# Designing a nanobody against thioredoxin from Harpellales

The target, thioredoxin from Harpellales: MSKLVAVNSVEEFHKVVNEGELVVVDFYAKWCGPCRLMMPKVEKFSKEFDTVKFIKVDVDENETIASSVGISAMPTFKFYKGGNIIDEVVGVNPGQLKTKIIEYMD

The starting nanobody, numbered sequentially along its chain rather than by an antibody scheme: EVQLQESGGGLVQAGGSLRLSCAASGSNISLYMMGWYRQAPGKQREVVAVISSGGDTVYVDSVKGRFTISRDNAKNTVYLQMNSLKPEDTAVYYCNVEKLRRGGRDEWGKGTLVTVSS

This is the structural model for those sequences.
Amino acid sequence: MSKLVAVNSVEEFHKVVNEGELVVVDFYAKWCGPCRLMMPKVEKFSKEFDTVKFIKVDVDENETIASSVGISAMPTFKFYKGGNIIDEVVGVNPGQLKTKIIEYMD
Amino acid sequence: EVQLQESGGGLVQAGGSLRLSCAASGSNISLYMMGWYRQAPGKQREVVAVISSGGDTVYVDSVKGRFTISRDNAKNTVYLQMNSLKPEDTAVYYCNVEKLRRGGRDEWGKGTLVTVSS
């Protein structure tokens, strides 16, 4: 089962990014072909790296979150630790995404 | 502004191969992510493959191992090599520039028809 969780409110978003160790956030849009292709890979990572929290945020449905984070391209993967953004991967680079997950998980 | 022209479609028997080309003009595509999409009759257009400016590729599962997306930036062209074709691959194939910004869809070409007979 995928552990990639959809987040649909500002309150829930802030709670999640402040509660866990590493949180990987997939910022996507439904119209975004590259986002659709990356989604299965992110779902697989969520099972493989089960100590890491994975969430997804639809930027069109969550404009306040997307604007406050400064999302201008999709997909964008933001790495949160202790409530702070510590890194990102923009676009399609599943190898780099996996490498950074491993780097930051401990 | 980029203009895209797809070519290489046609009628082919199941198990056969086709190579699609997407020639770009108006702008250099070397810095852009490029994609191939397809639309079967009565269905929504769906992404097939993308290639980043750096050459990274991702495919929809149904074509993995059979299709290869590639780019030749010197010729301003993107390709889709389609092997082991199946009747369910029958569709109009479109390429596009993947503008990754919010709210953006690029212009689409007219597409190239691929028909795979059994």

All structures and binding outcomes here are computed predictions, and none comes from an experiment.

## V50M

The first candidate puts methionine in place of Val50, a CDR2 residue that rests against the target's Leu37 and Val92. Computed binding falls sharply, and the starting design remains the running best. The mutant has no reliably predicted binding position. Both side chains are hydrophobic, so the likely problem is shape: methionine may be too long for the space valine fills.

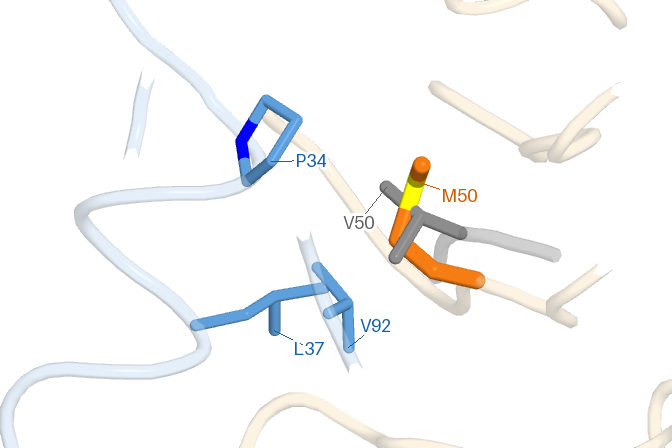
V50M beside the target's Pro34, Leu37 and Val92, with the old side chain in gray, the new one in orange and target residues in blue. The close-ups each come from a single predicted structure, whose polar contacts are dashed; only those that persist from model to model count as bonds in the text.

## G104Y

Gly104, in CDR3, makes no lasting contact with the target. With tyrosine there, computed binding is about the same, and the mutation is not kept. The new ring finds no stable partner either, which probably explains its small effect. Elsewhere, the binder's Met33 and Leu100 pick up the target's Gly91 and Pro34, respectively, without evident benefit.

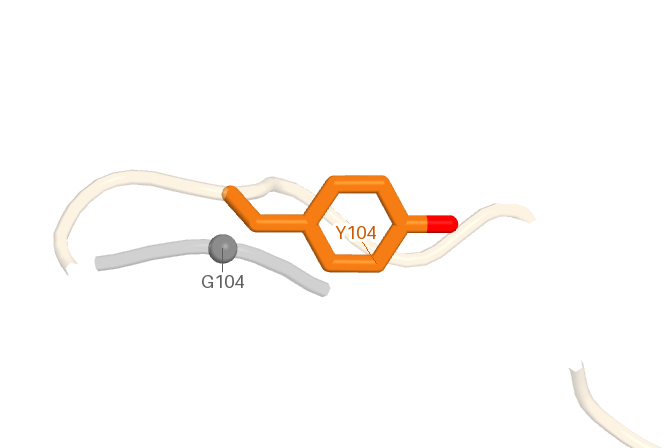
G104Y, with no target residue near enough to be drawn.

## E98F

Glu98 of CDR3 lies against the target's Pro34, and this candidate makes it phenylalanine. The result is a poorer predicted binder and is dropped. Phe98 still meets Pro34, and the binder's Met33 adds the target's Gly91. The contacts do not explain the loss, though a broad, rigid ring may fit awkwardly here.

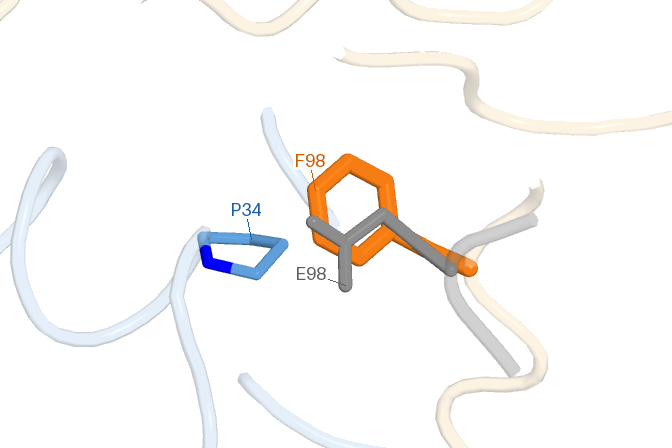
E98F next to the target's Pro34.

## R102P

Arg102, also in CDR3, touches the target's Met74. Replacing it with proline leaves computed binding essentially level, so arginine stays. Pro102 lies against the target's Trp31 and Met74, while the binder's Asp56 gains a hydrogen bond to the target's Asn93. At this stage, position 102 appears to need neither length nor positive charge.

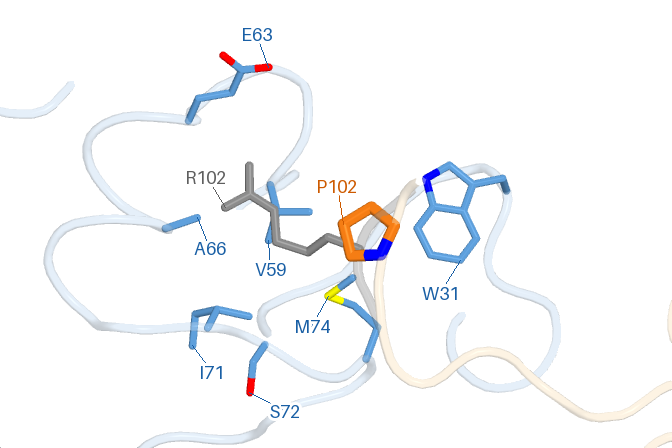
R102P among target residues including Trp31, Ile71, Ser72 and Met74.

## S52Y/E98W/R102I

Ser52 in CDR2 grazes the target's Val92, while the binder's Glu98 and Arg102 meet the target's Pro34 and Met74, respectively. With all three mutated, computed binding goes down, and none is carried forward.

The nanobody now docks differently. Tyr52 contacts the target's Ala73, Val90 and Gly91 and hydrogen-bonds to the backbone of Met74. Trp98 spreads over the target's Trp31 and Ile71 through Met74, and Ile102 only brushes its Glu63. The large rings may force this rearrangement, showing that a side chain can touch more of the target while the design as a whole fares worse.

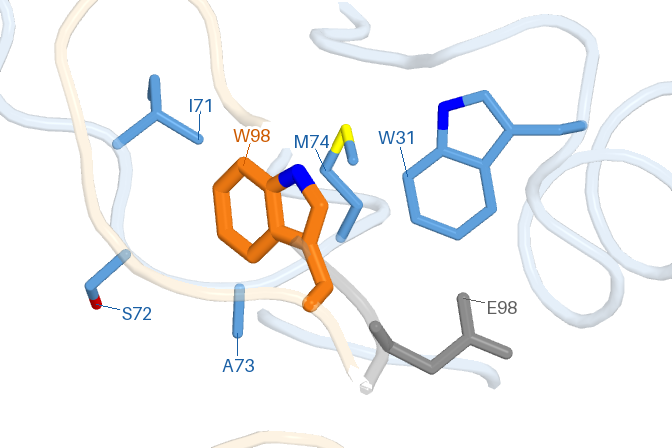
E98W near the target's Trp31 and Ile71 through Met74, with the old binder laid onto the new pose.

## E98I

Here Glu98, still beside the target's Pro34, becomes isoleucine. Computed binding goes up, making this candidate the running best. Ile98 keeps the Pro34 contact, and the binder's Arg102 now reaches the target's Val59 and Ser72 and hydrogen-bonds to the backbone of Ile71. Proline's nonpolar ring plausibly prefers a hydrocarbon neighbor to a carboxylate. Since phenylalanine did not help, compact shape seems to matter too.

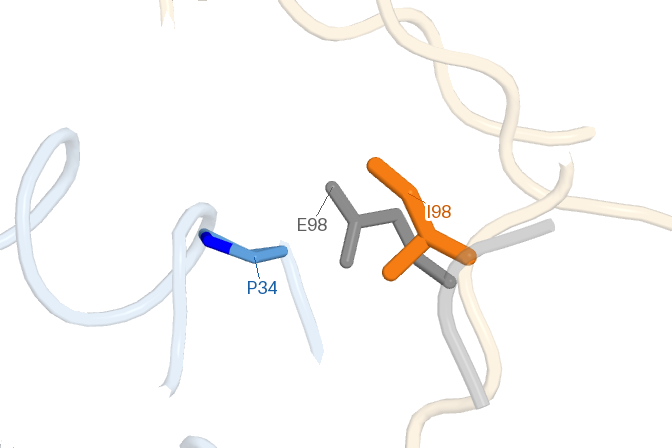
E98I beside the target's Pro34.

## M33L/S52G/V58W

Met33 in CDR1 contacts the target's Pro34 and Val92, and the binder's Ser52 skims that same Val92. Val58 in CDR2 nestles among the target's Leu37, Lys41, Val92 and Pro94. Mutating all three gives a much poorer predicted binder, which is set aside. No dependable complex emerges. Tryptophan could well crowd the closely surrounded position 58, but its effect cannot be separated from those of the other mutations.

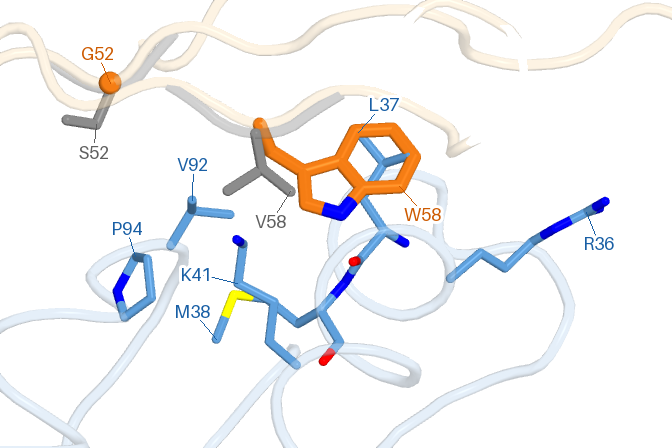
V58W and S52G near target residues including Leu37, Lys41, Val92 and Pro94, with the variant laid onto the earlier design's pose.

## I98D/R101G/R102G

In CDR3, Ile98 sits on the target's Pro34, and Arg101 lightly touches its Ser72 and Ala73. The binder's Arg102 contacts the target's Val59, Ser72 and Met74, with hydrogen bonds to the backbones of Ile71 and Ser72. Computed binding drops steeply with these mutations, and the running best is unchanged.

Asp98 hardly reaches Pro34, both glycines make only glancing contacts, and the binder's Leu100 loses its backbone hydrogen bond with the target's Met74. The binder's Tyr37 and Val50 gain the target's Gly33 and Pro34, respectively, but this does not compensate. A charge beside proline and a more flexible loop may both contribute.

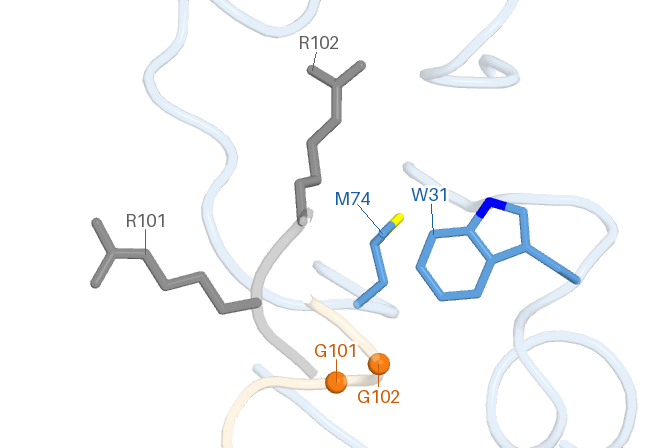
R102G and R101G near the target's Trp31 and Met74, with the old binder laid onto the new pose.

## R102T

This candidate changes only Arg102, which lies along the target's Val59, Ile71, Ser72 and Met74. Computed binding barely moves, and threonine is not adopted. Thr102 retains the Ser72 and Met74 contacts and the backbone-to-backbone hydrogen bond with Ser72, and makes a further bond to that backbone. These may make up for arginine's longer reach.

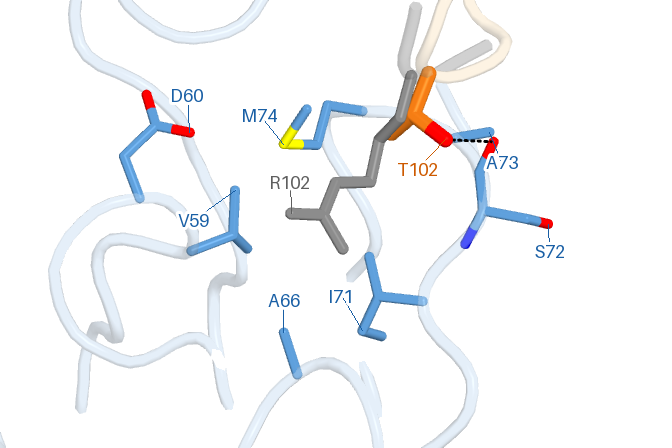
R102T with target residues including Val59, Ile71, Ser72 and Met74.

## Y59R/I98M/R102L

Tyr59 in CDR2 just brushes the target's Leu37. It is mutated along with Ile98, on the target's Pro34, and Arg102, on the target's Val59, Ile71, Ser72 and Met74. Predicted binding is far weaker, so the candidate is discarded.

Arg59 and Met98 keep their predecessors' contacts. Leu102 lies against the target's Trp31, Ile71, Ser72 and Met74, preserving the backbone bond with Ser72. The binder's Lys64 even ceases to sit near the target's like-charged Lys41. These contacts offer no clear explanation for so large a loss.

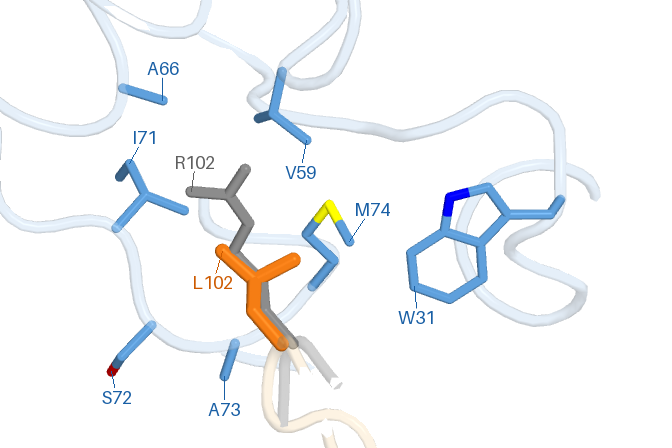
R102L among target residues including Trp31, Ile71, Ser72 and Met74.

## M33F/V58Y/Y59I

The binder's Met33 rests on the target's Pro34 and Val92, and its Val58 on the target's Leu37, Lys41, Val92 and Pro94. Its Tyr59 skims Leu37. When all three change, computed binding plunges, and the mutations are left behind. The complex can no longer be modelled with confidence. Aromatic rings at 33 and 58 may overfill a snug surface, although no single mutation can be blamed.

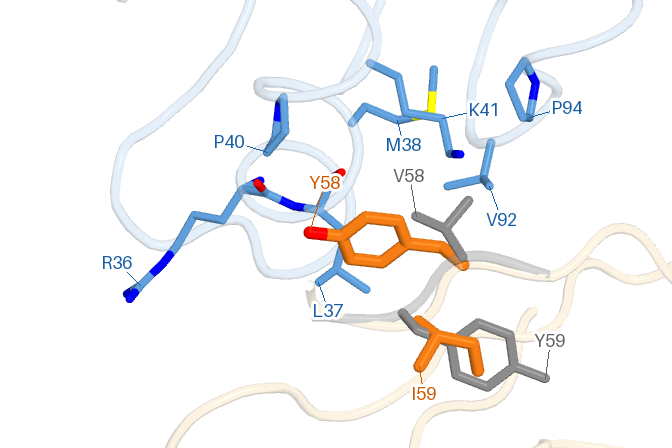
V58Y and Y59I near target residues including Leu37, Lys41, Val92 and Pro94, with the variant laid onto the earlier design's pose.

## D56N

Asp56 in CDR2 makes only faint contact with the target's Val92 and Asn93. Asparagine here yields a better predicted binder, and the new running best carries E98I/D56N. Asn56 settles against Asn93. The mutation removes a charge while preserving size and polarity, and a neutral amide probably costs less to draw out of water and into the interface.

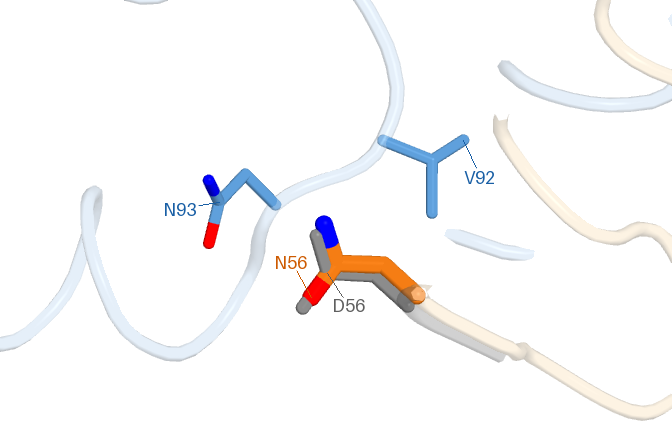
D56N beside the target's Val92 and Asn93.

## S30N/K99R/L100T

Neither Ser30 in CDR1 nor Lys99 in CDR3 touches the target consistently. The binder's Leu100 contacts the target's Pro34 and shares a backbone hydrogen bond with its Met74. Computed binding rises with this combination, and all three mutations join the running best.

Asn30 remains without a steady partner, Arg99 lies against the target's Trp31, and Thr100 keeps the Met74 bond. The binder's Val50 gains the target's Pro34, its Val60 gains Leu37, and its Arg101 hydrogen-bonds to Ser72. Meanwhile, Arg102 lets go of the target's Ser72 and Met74. Arginine often pairs well with a tryptophan ring, and the smaller threonine may let the loop settle, but the credit belongs to the set.

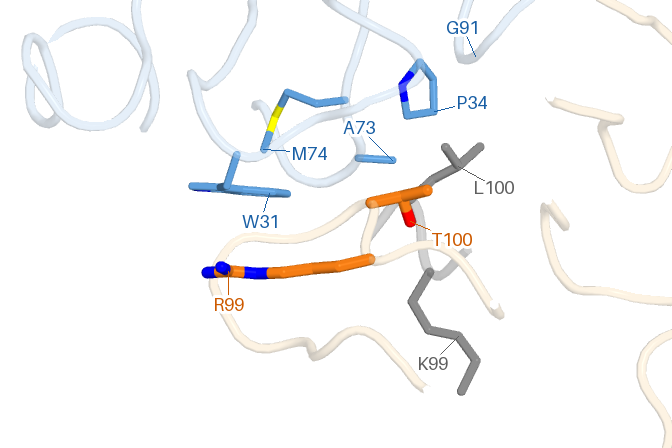
L100T and K99R with target residues including Trp31, Pro34 and Met74.

## S52E/Y59R/R101Y

The binder's Ser52 and Tyr59 graze the target's Val92 and Leu37, respectively. Its Arg101 contacts the target's Ser72 and Ala73, hydrogen-bonding to the serine. This candidate is a poorer predicted binder than the running best and goes no further.

Glu52 meets the target's Gly91 and Val92 and bonds to the Val92 backbone, while Arg59 still only skims Leu37. Tyr101 sits loosely and lacks the Ser72 bond, and the binder's Val50 loses the target's Pro34. Those losses, or the cost of partly burying glutamate, may outweigh the gains.

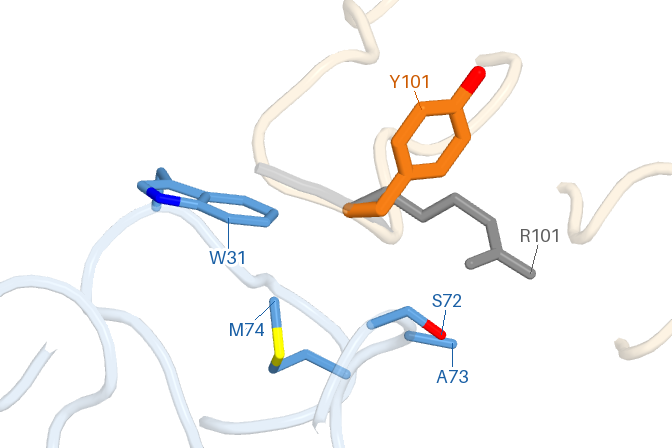
R101Y near the target's Trp31, Ser72, Ala73 and Met74.

## T100H

Thr100 holds the target's Met74 through a backbone hydrogen bond. With histidine in its place, computed binding goes down a long way, so threonine is retained.

His100 keeps that bond and presses against the target's Ala73 and Met74, and the binder's Arg102 returns to the target's Ser72 and Met74. However, the binder's Arg99 leaves the target's Trp31, its Arg101 loses the Ser72 bond, and its Val60 loses Leu37. The ring seems to gain local contact by displacing its neighbors.

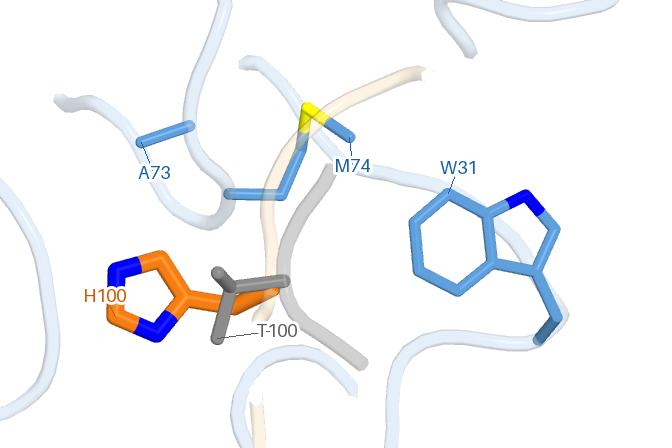
T100H beside the target's Trp31, Ala73 and Met74.

## V50A

The binder's Val50 now touches the target's Pro34, Leu37 and Val92. Shortening it to alanine produces a far poorer predicted binder, with no trustworthy docking arrangement, and valine stays. Alanine probably leaves a gap in the hydrophobic packing. Together with V50M, this suggests a site that tolerates neither a shorter nor a longer side chain.

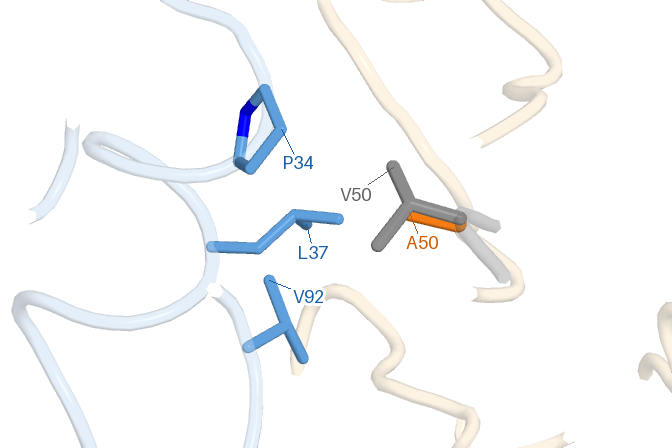
V50A with the target's Pro34, Leu37 and Val92.

## Y59K/R101T/R102K

The binder's Tyr59 brushes the target's Leu37, and its Arg101 engages the target's Ser72 and Ala73. In the running best, Arg102 lies against the target's Trp31, Val59 and Glu63 and forms salt bridges with Asp60 and Glu63. Computed binding declines with these mutations, and they are not kept.

Lys59 remains marginal, Thr101 touches only Ala73, and Lys102 preserves the salt bridges without the packing. The binder's Val50, Val58 and Val60 also lose the target's Pro34, Lys41 and Leu37, respectively. Keeping the charge pairs is apparently not enough when the wider fit loosens.

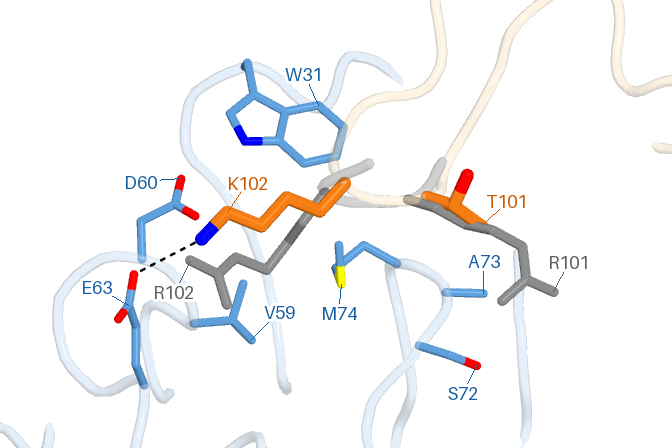
R102K and R101T among target residues including Trp31, Asp60, Glu63 and Ala73.

## R101Q

Arg101 hydrogen-bonds to the target's Ser72 and rests against both it and Ala73. Glutamine leaves computed binding about where it was, and the running best stands. Gln101 retains only the Ala73 contact, suggesting that neither the Ser72 bond nor the positive charge here is essential.

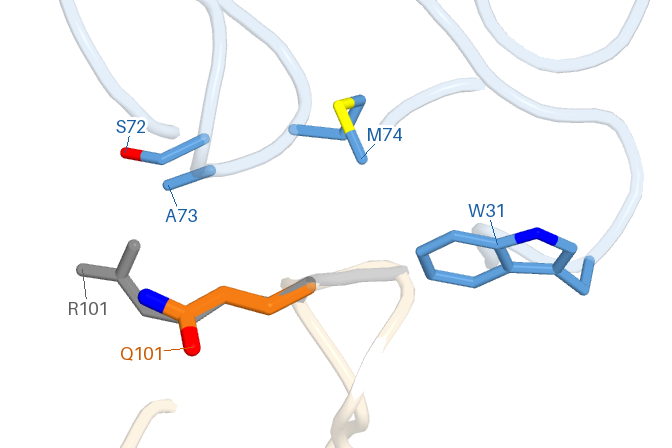
R101Q near the target's Trp31, Ser72, Ala73 and Met74.

## The resulting design

The best design overall carries S30N/D56N/E98I/K99R/L100T: EVQLQESGGGLVQAGGSLRLSCAASGSNINLYMMGWYRQAPGKQREVVAVISSGGNTVYVDSVKGRFTISRDNAKNTVYLQMNSLKPEDTAVYYCNVIRTRRGGRDEWGKGTLVTVSS

It is a far better predicted binder than the starting nanobody, and its interface is modelled with confidence.

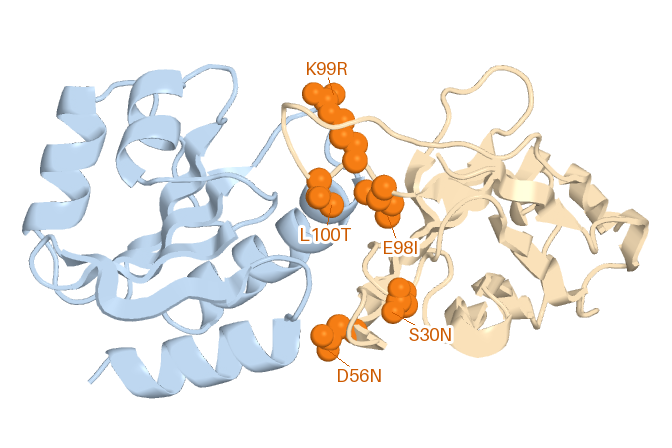
The whole final complex, with the target in pale blue, the binder in pale orange and side chains that differ from the start as orange spheres.

## What this target wants from a binder

The predictions favor closely fitted nonpolar side chains over the target's Pro34, Leu37 and Val92. The binder's Met33, Val50, Val58 and Ile98 cover this patch, supported by framework Val47 and Val60. The evidence is clearest for valine at 50 and for isoleucine over glutamate or phenylalanine at 98. At binder position 56, a neutral amide is preferred to aspartate beside the target's Asn93.

Along CDR3, the favored arrangement has Arg99 against the target's Trp31 and a compact Thr100 whose backbone bonds to the target's Met74. Positions 101 and 102 appear more tolerant, although Arg102 ends up paired with the target's Asp60 and Glu63.

The predictions argue against resizing the binder's Val50 or placing rings at 98 or 100. They also discourage bulk at 33 and 58, paired glycines at 101 and 102, and replacement of Tyr59, though these were tried only in combinations. Throughout, added contacts at one residue are a poor guide to computed binding unless the rest of the interface keeps its fit.